Side-chain substitutions in a minibinder against a DUF7659 family protein

The target was a DUF7659 family protein from Megamonas.

Target sequence: MTYEEMKNKHQEEYDTFAKDKIFYIFTSSKEEFEKKLKEYGLNREDICSIGFGGFIKKKDKEELKNMSQRHRKEKQEAIEQDKDGSGFIKSMFLLELYNHEFAYTYDVEDTLNDLGYTMEQINNNPAFKNGLDLAIKAIIKDD

Starting binder sequence: GKEEIIKALKRLIAERKRKMKNDFEFGLVEALRALLEEFEKTPISDAAILQRVRNFMEIYKANV

Every structure and outcome described here was predicted by computation, and none was measured.

The first mutant carried Glu30Asn, in the binder's second helix. Glu30 hydrogen-bonded to target Gln11 and rested against Tyr14, close to the negative charge of Asp15. The predicted effect was positive, and this mutant became the parent, the design on which further substitutions were made and judged. Asn30 kept the Gln11 and Tyr14 contacts, so a neutral amide probably helped by preserving them without the repulsion.

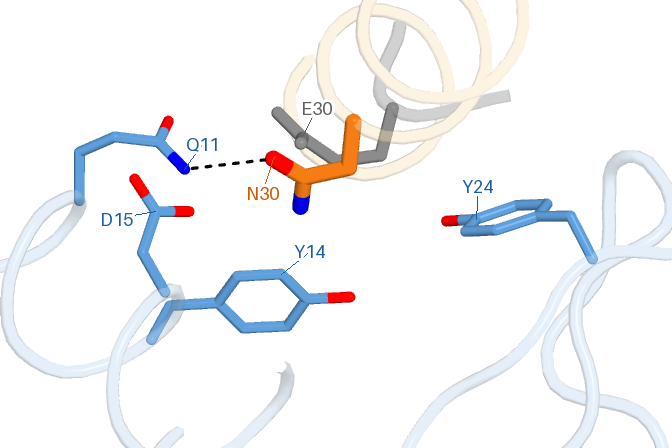
Glu30Asn, with the old side chain in gray, the new one in orange, and target Gln11, Tyr14, Asp15 and Tyr24 in blue. In every panel, a dashed line is a polar contact in that particular model; the text counts only contacts that most of the models share.

Ala31Thr, in the second helix, was paired with Tyr60Phe, in the third. Both original residues touched target Phe52, and Ala31 also met target Tyr24. The result was a large predicted loss, with no reliable placement of the binder. Threonine may have crowded a tight spot, or the tyrosine hydroxyl may have mattered, but the pairing left the cause open.

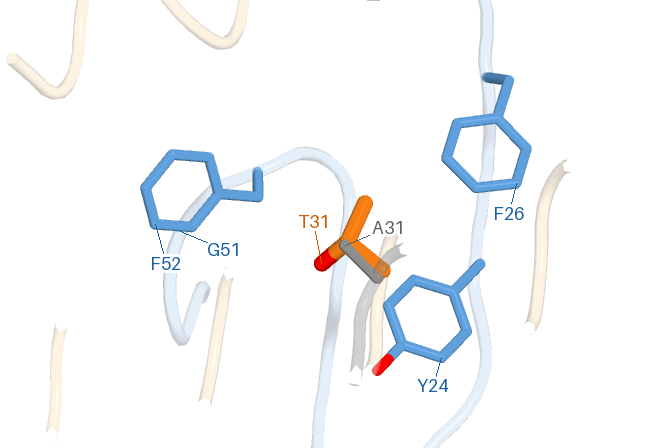
Ala31Thr beside target Tyr24, Phe26, Gly51 and Phe52.

Phe56Lys replaced a third-helix ring that lay against target Phe26. This mutant underperformed the parent in silico. Lys56 found no lasting partner, although binder Arg52 gained a salt bridge to target Glu32. A charged side chain was probably a poor replacement for nonpolar packing on this aromatic patch.

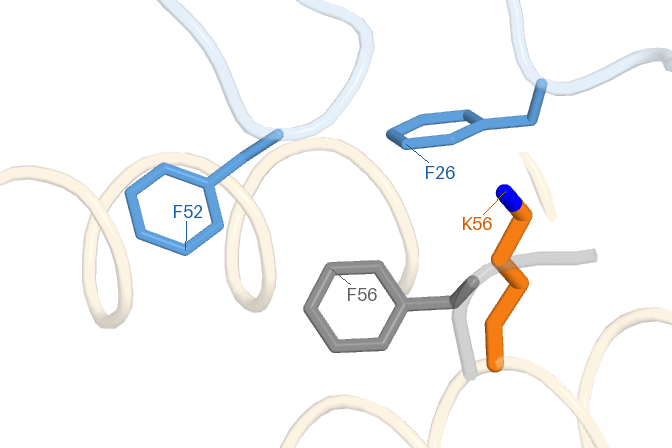
Phe56Lys with target Phe26 and Phe52.

Leu28Phe enlarged a second-helix residue in contact with target Phe52. The prediction was essentially unchanged, and the parent was kept. Phe28 met the same target ring, while contacts elsewhere were both gained and lost. Either large hydrophobic side chain seemed able to serve here.

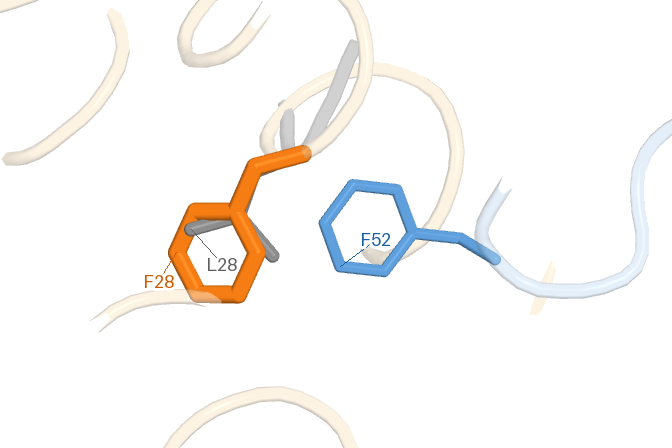
Leu28Phe next to target Phe52.

Ala34Trp put an indole in place of a second-helix methyl group that sat against target Tyr24 and Phe26. The modelled interface deteriorated. Trp34 reached the same rings, but the binder shifted, losing the salt bridge from its Asp23 to target Arg72 and the hydrogen bond from its Asn30 to target Gln11. Making room for the bulk apparently cost contacts farther away.

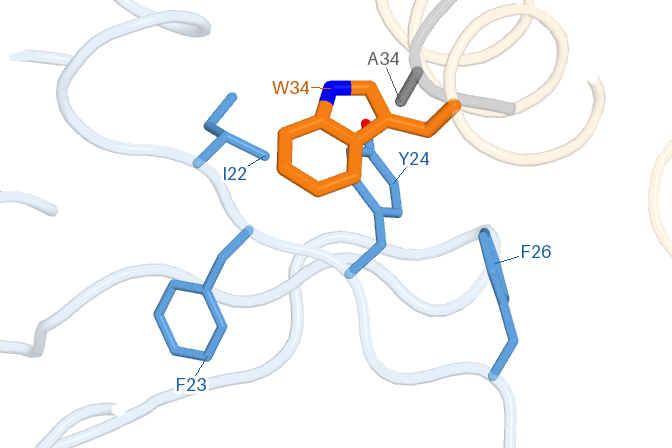
Ala34Trp among target Ile22, Phe23, Tyr24 and Phe26.

Asn63Val changed a third-helix residue that touched target Gly51 and Phe52 and hydrogen-bonded to the Phe52 backbone. The predicted effect was strongly negative, and no dependable bound arrangement emerged. Valine's side chain cannot form that hydrogen bond, which may explain the loss.

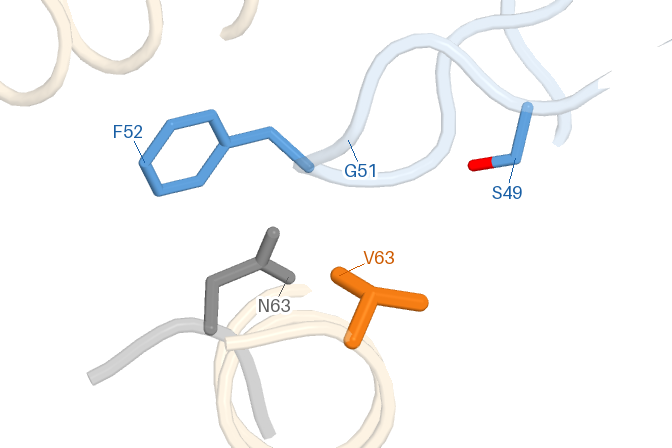
Asn63Val laid onto the parent's pose, with target Ser49, Gly51 and Phe52.

Leu28Gly removed the second-helix leucine side chain that leaned on target Phe52. In silico, the mutant underperformed by a wide margin, and its position on the target was uncertain. Glycine offers no side chain to cover an aromatic ring and tends to loosen helices, so both packing and fold may have suffered.

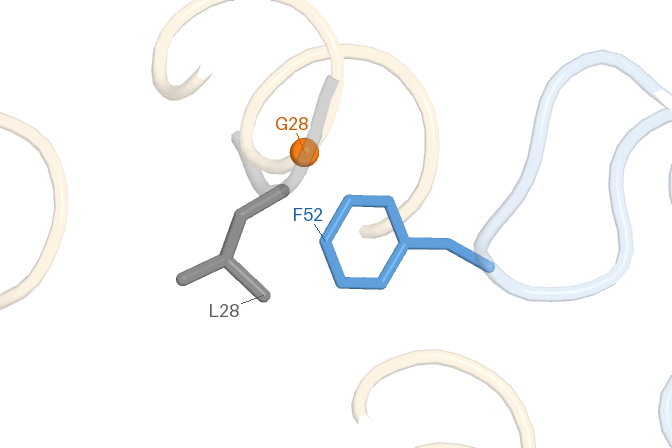
Leu28Gly laid onto the parent's pose, near target Phe52.

The next mutant combined Ala31Phe and Asn63Leu. Ala31 nestled against target Tyr24 and Phe52, while Asn63 contacted target Gly51 and Phe52, bonding to the latter's backbone. A large predicted loss followed, without a trustworthy model of the complex. Crowding at position 31 and removal of the amide at 63 were both plausible causes.

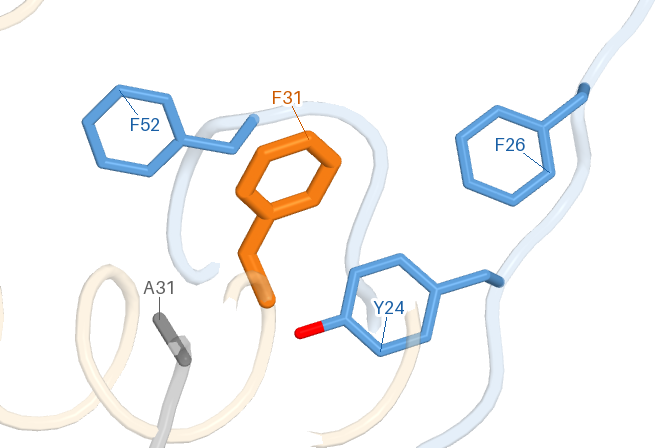
Ala31Phe with target Tyr24, Phe26 and Phe52.

Asn55Glu introduced a charge in the third helix, where Asn55 touched target Phe26 and Thr27 and hydrogen-bonded to the Phe26 backbone. The predicted effect was neutral, so the parent stayed. Glu55 made no persistent target contact, but binder Arg52 now lay against target Phe26. The asparagine's contacts appeared to be replaceable.

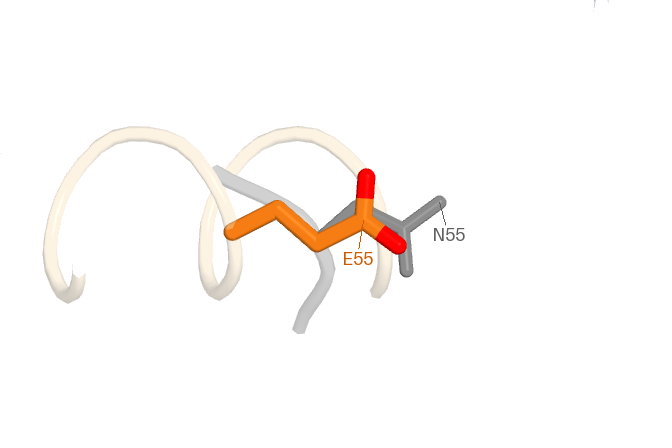
Asn55Glu, with the parent laid onto the mutant's pose and no target residue near enough to draw.

Phe26Ile and Leu28Phe came together in the second helix. The binder's own Phe26 rested on target Gln11 and Tyr14, and its Leu28 on target Phe52. The modelled interface deteriorated sharply, leaving no convincing placement. Because Leu28Phe alone had been neutral, suspicion fell on Phe26Ile or on the combination. A branched isoleucine may not reproduce the broad contact of a ring with Tyr14.

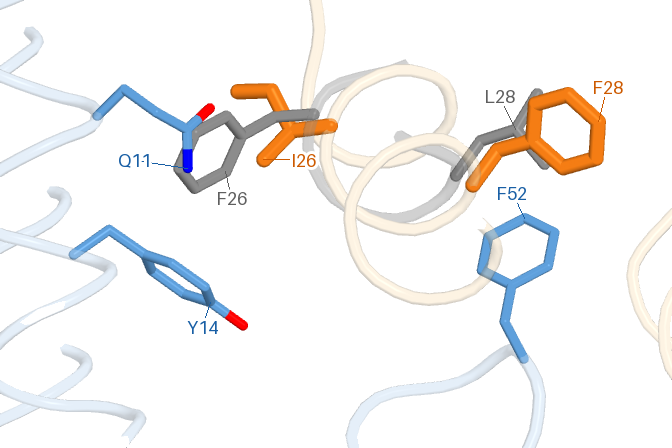
Phe26Ile and Leu28Phe with target Gln11, Tyr14 and Phe52.

Arg33Leu and Ala34Gly altered neighbors in the second helix. Arg33 formed a salt bridge with target Asp15, and Ala34 touched target Tyr24 and Phe26. This mutant greatly underperformed in silico and could not be placed reliably. It gave up a charge pair, a packing methyl group and probably some helix stability, any of which could have contributed.

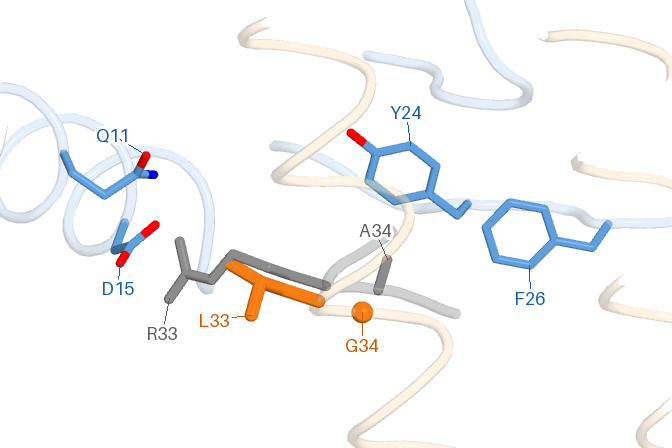
Arg33Leu and Ala34Gly laid onto the parent's pose, with target Gln11, Asp15, Tyr24 and Phe26.

Ile59Met exchanged a branched third-helix side chain, in contact with target Phe26, Phe52 and Gly53, for a longer, more flexible one. The outcome was a predicted loss. Met59 kept the same partners, so its own contacts did not explain the result. Nearby, binder Asn63 lost its hydrogen bond to the target Phe52 backbone, a possible indirect cost.

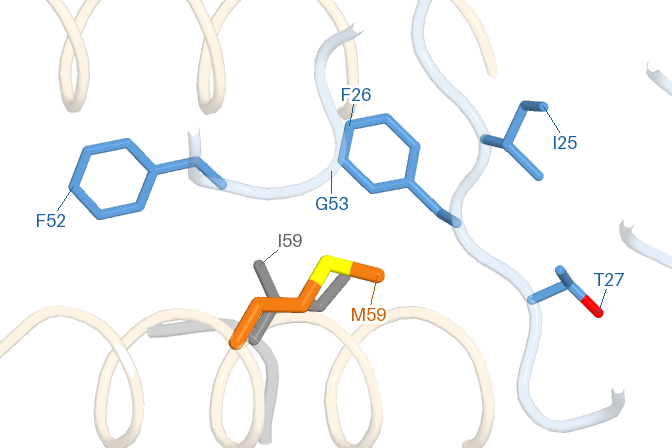
Ile59Met among target Ile25, Phe26, Thr27, Phe52 and Gly53.

Leu28Glu placed a carboxylate where the binder's leucine met target Phe52. The predicted effect was heavily negative, with no well-defined complex. Burying a charge against a phenyl ring is generally costly. Together with the glycine and phenylalanine mutants, this suggested that position 28 needed hydrophobic bulk.

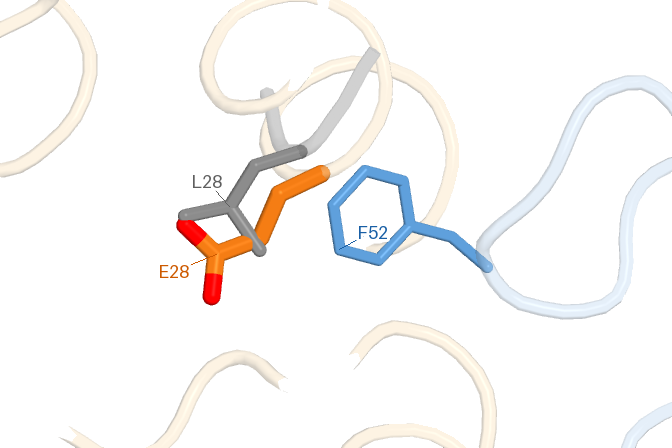
Leu28Glu laid onto the parent's pose, beside target Phe52.

Phe56Val substituted a smaller nonpolar side chain for the third-helix ring that touched target Phe26. The mutant outperformed the parent in silico and took its place. Val56 reached both target Phe26 and Phe52, and binder Arg52 settled against target Phe26 as Asn55 lost its contacts there. Unlike lysine, valine kept the site hydrophobic, and its compact shape may have fitted the two rings better.

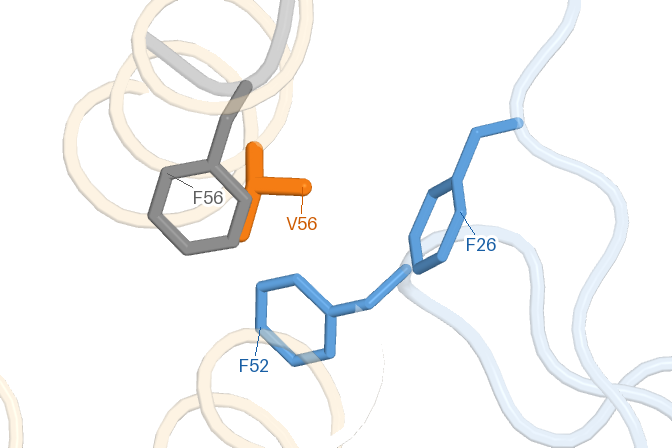
Phe56Val with target Phe26 and Phe52, the earlier binder laid onto the mutant's pose.

Lys17Trp, in the first helix, was combined with Ile59Glu, in the third. Lys17 hydrogen-bonded through its backbone to target Lys7, and Ile59 lay against target Phe52. The pair gave a predicted gain, and both were carried forward. Trp17 kept the backbone bond, spread over target Glu4, Lys7 and Asn8, and hydrogen-bonded to Gln11. Glu59 still touched target Phe52 and added a hydrogen bond to its backbone. The broad indole, the new carboxylate or both could have been responsible.

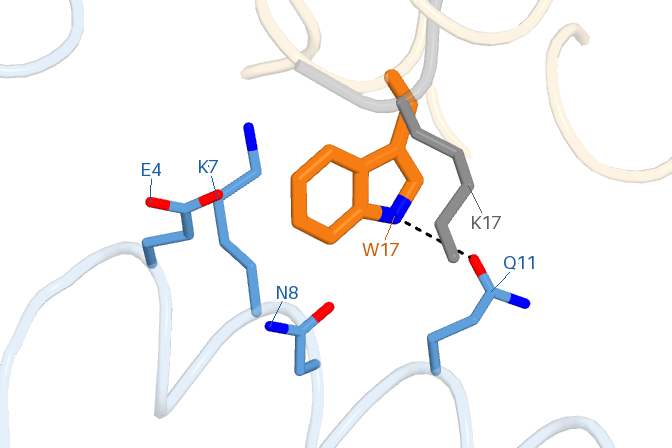
Lys17Trp with target Glu4, Lys7, Asn8 and Gln11.

Arg18Met removed a charge from the first helix. Arg18 touched and hydrogen-bonded to target Asn99, while its backbone bonded to target Lys7. The modelled interface held about level, and the substitution was not kept. Met18 made backbone hydrogen bonds to both partners and leaned on target Leu95, which may have offset the missing guanidinium group.

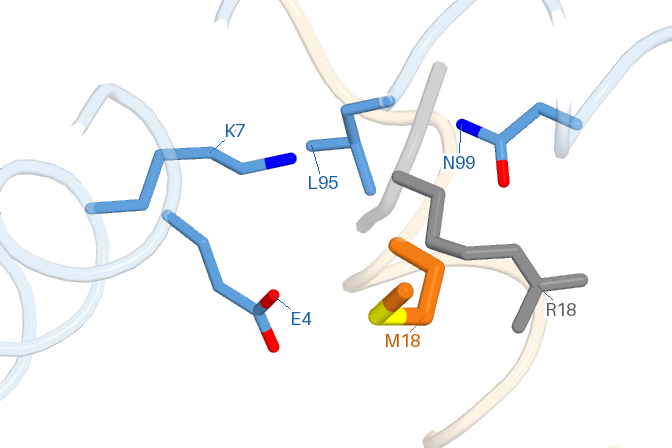
Arg18Met with target Glu4, Lys7, Leu95 and Asn99.

Arg18Lys was tried with Met20Gln. Arg18 engaged target Lys7 and Asn99, and Met20, in the loop after the first helix, rested on target Lys7. There was no appreciable predicted gain or loss, so the parent remained. Lys18 retained both partners, and it and Gln20 each bonded to target Lys7 through the backbone. Reliance on main-chain atoms may explain why these side chains could be exchanged.

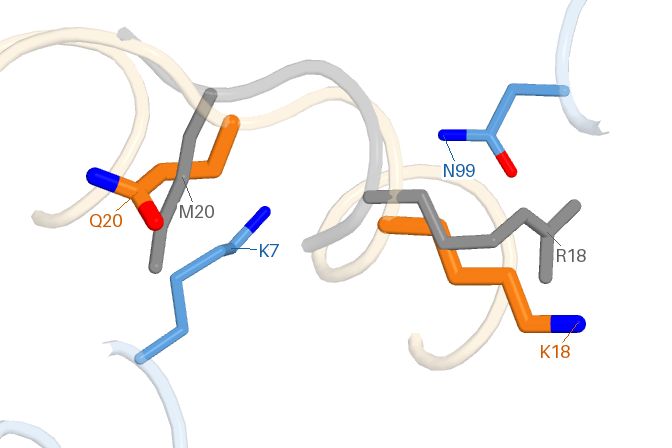
Arg18Lys and Met20Gln near target Lys7 and Asn99.

Met20Ala shortened the same loop residue, which lay against target Lys7. The modelled interface improved, making this mutant the parent. Ala20 only grazed target Lys7 and Gln11, too little to explain the gain directly. Binder Trp17 moved its packing from target Lys7 and Asn8 to Gln11, and the backbone of binder Lys21 gained a hydrogen bond to target Lys75. A small residue perhaps let the loop settle more favorably.

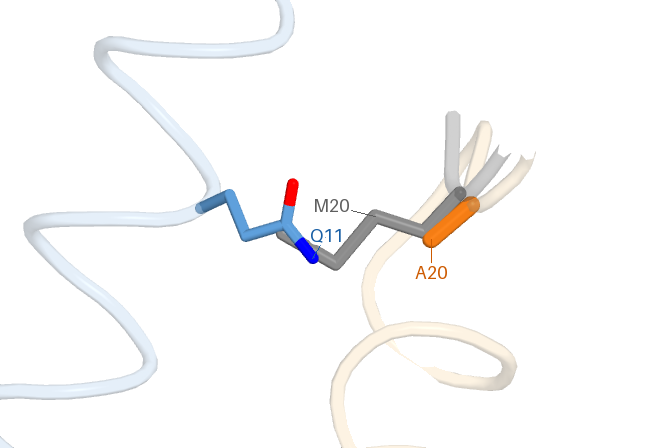
Met20Ala with target Gln11, the earlier binder laid onto the mutant's pose.

Ala34Leu added hydrophobic bulk at the second-helix site facing target Tyr24 and Phe26. The predicted effect was negative, and alanine was retained. Leu34 touched the same rings, but binder Asn30 traded its packing on target Tyr14 for a hydrogen bond to Tyr24, and binder Trp17 lost its backbone bond to target Gln11. As with tryptophan, extra volume here seemed to disturb the fit elsewhere.

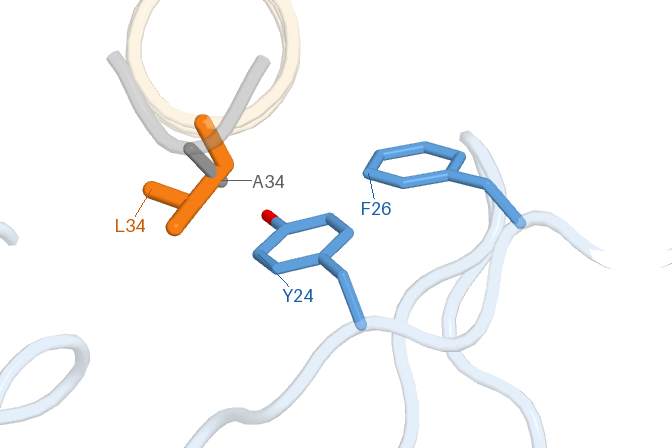
Ala34Leu against target Tyr24 and Phe26.

The best design overall was the Met20Ala mutant, which also carried Lys17Trp, Glu30Asn, Phe56Val and Ile59Glu. It far outperformed the starting binder in silico, and its interface was predicted with confidence.

Final binder sequence: GKEEIIKALKRLIAERWRKAKNDFEFGLVNALRALLEEFEKTPISDAAILQRVRNVMEEYKANV

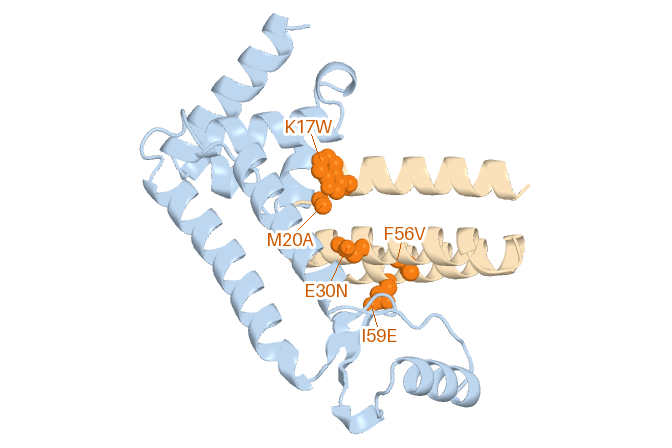
The whole final complex, with the target in pale blue, the binder in pale orange and the side chains that differ from the start as orange spheres.

The predictions favored a close hydrophobic fit over the target's Tyr24, Phe26 and Phe52, supplied by binder Phe24, Leu28, Ala31, Ala34, Leu35, Val56 and Tyr60. The preferred size depended on the position. Position 28 accepted leucine or phenylalanine but not glycine or glutamate, while position 56 did best with valine and poorly with lysine. Alanine beat larger residues at 34. It also looked safest at 31, although that site was only changed in pairs.

Around this patch, the predictions favored matched polar groups. Near target Asp15, that meant a neutral amide at binder position 30 in place of an acid, with Arg33 retained as a salt-bridge partner. The target Phe52 backbone took a hydrogen bond from binder Glu59. Binder Asn63 had bonded there in earlier models, and replacing it with valine was very costly, though it was not among the final contacts.

Along the target helix bearing Lys7, Gln11 and Tyr14, the favored binder kept its aromatic Phe26 and carried Trp17, whose contribution was never separated from that of Glu59. Position 18 tolerated several long side chains, and loop position 20 preferred alanine to methionine. The main things to avoid for predicted binding were charge at binder positions 28 and 56, bulk at 34, and an acid facing target Asp15.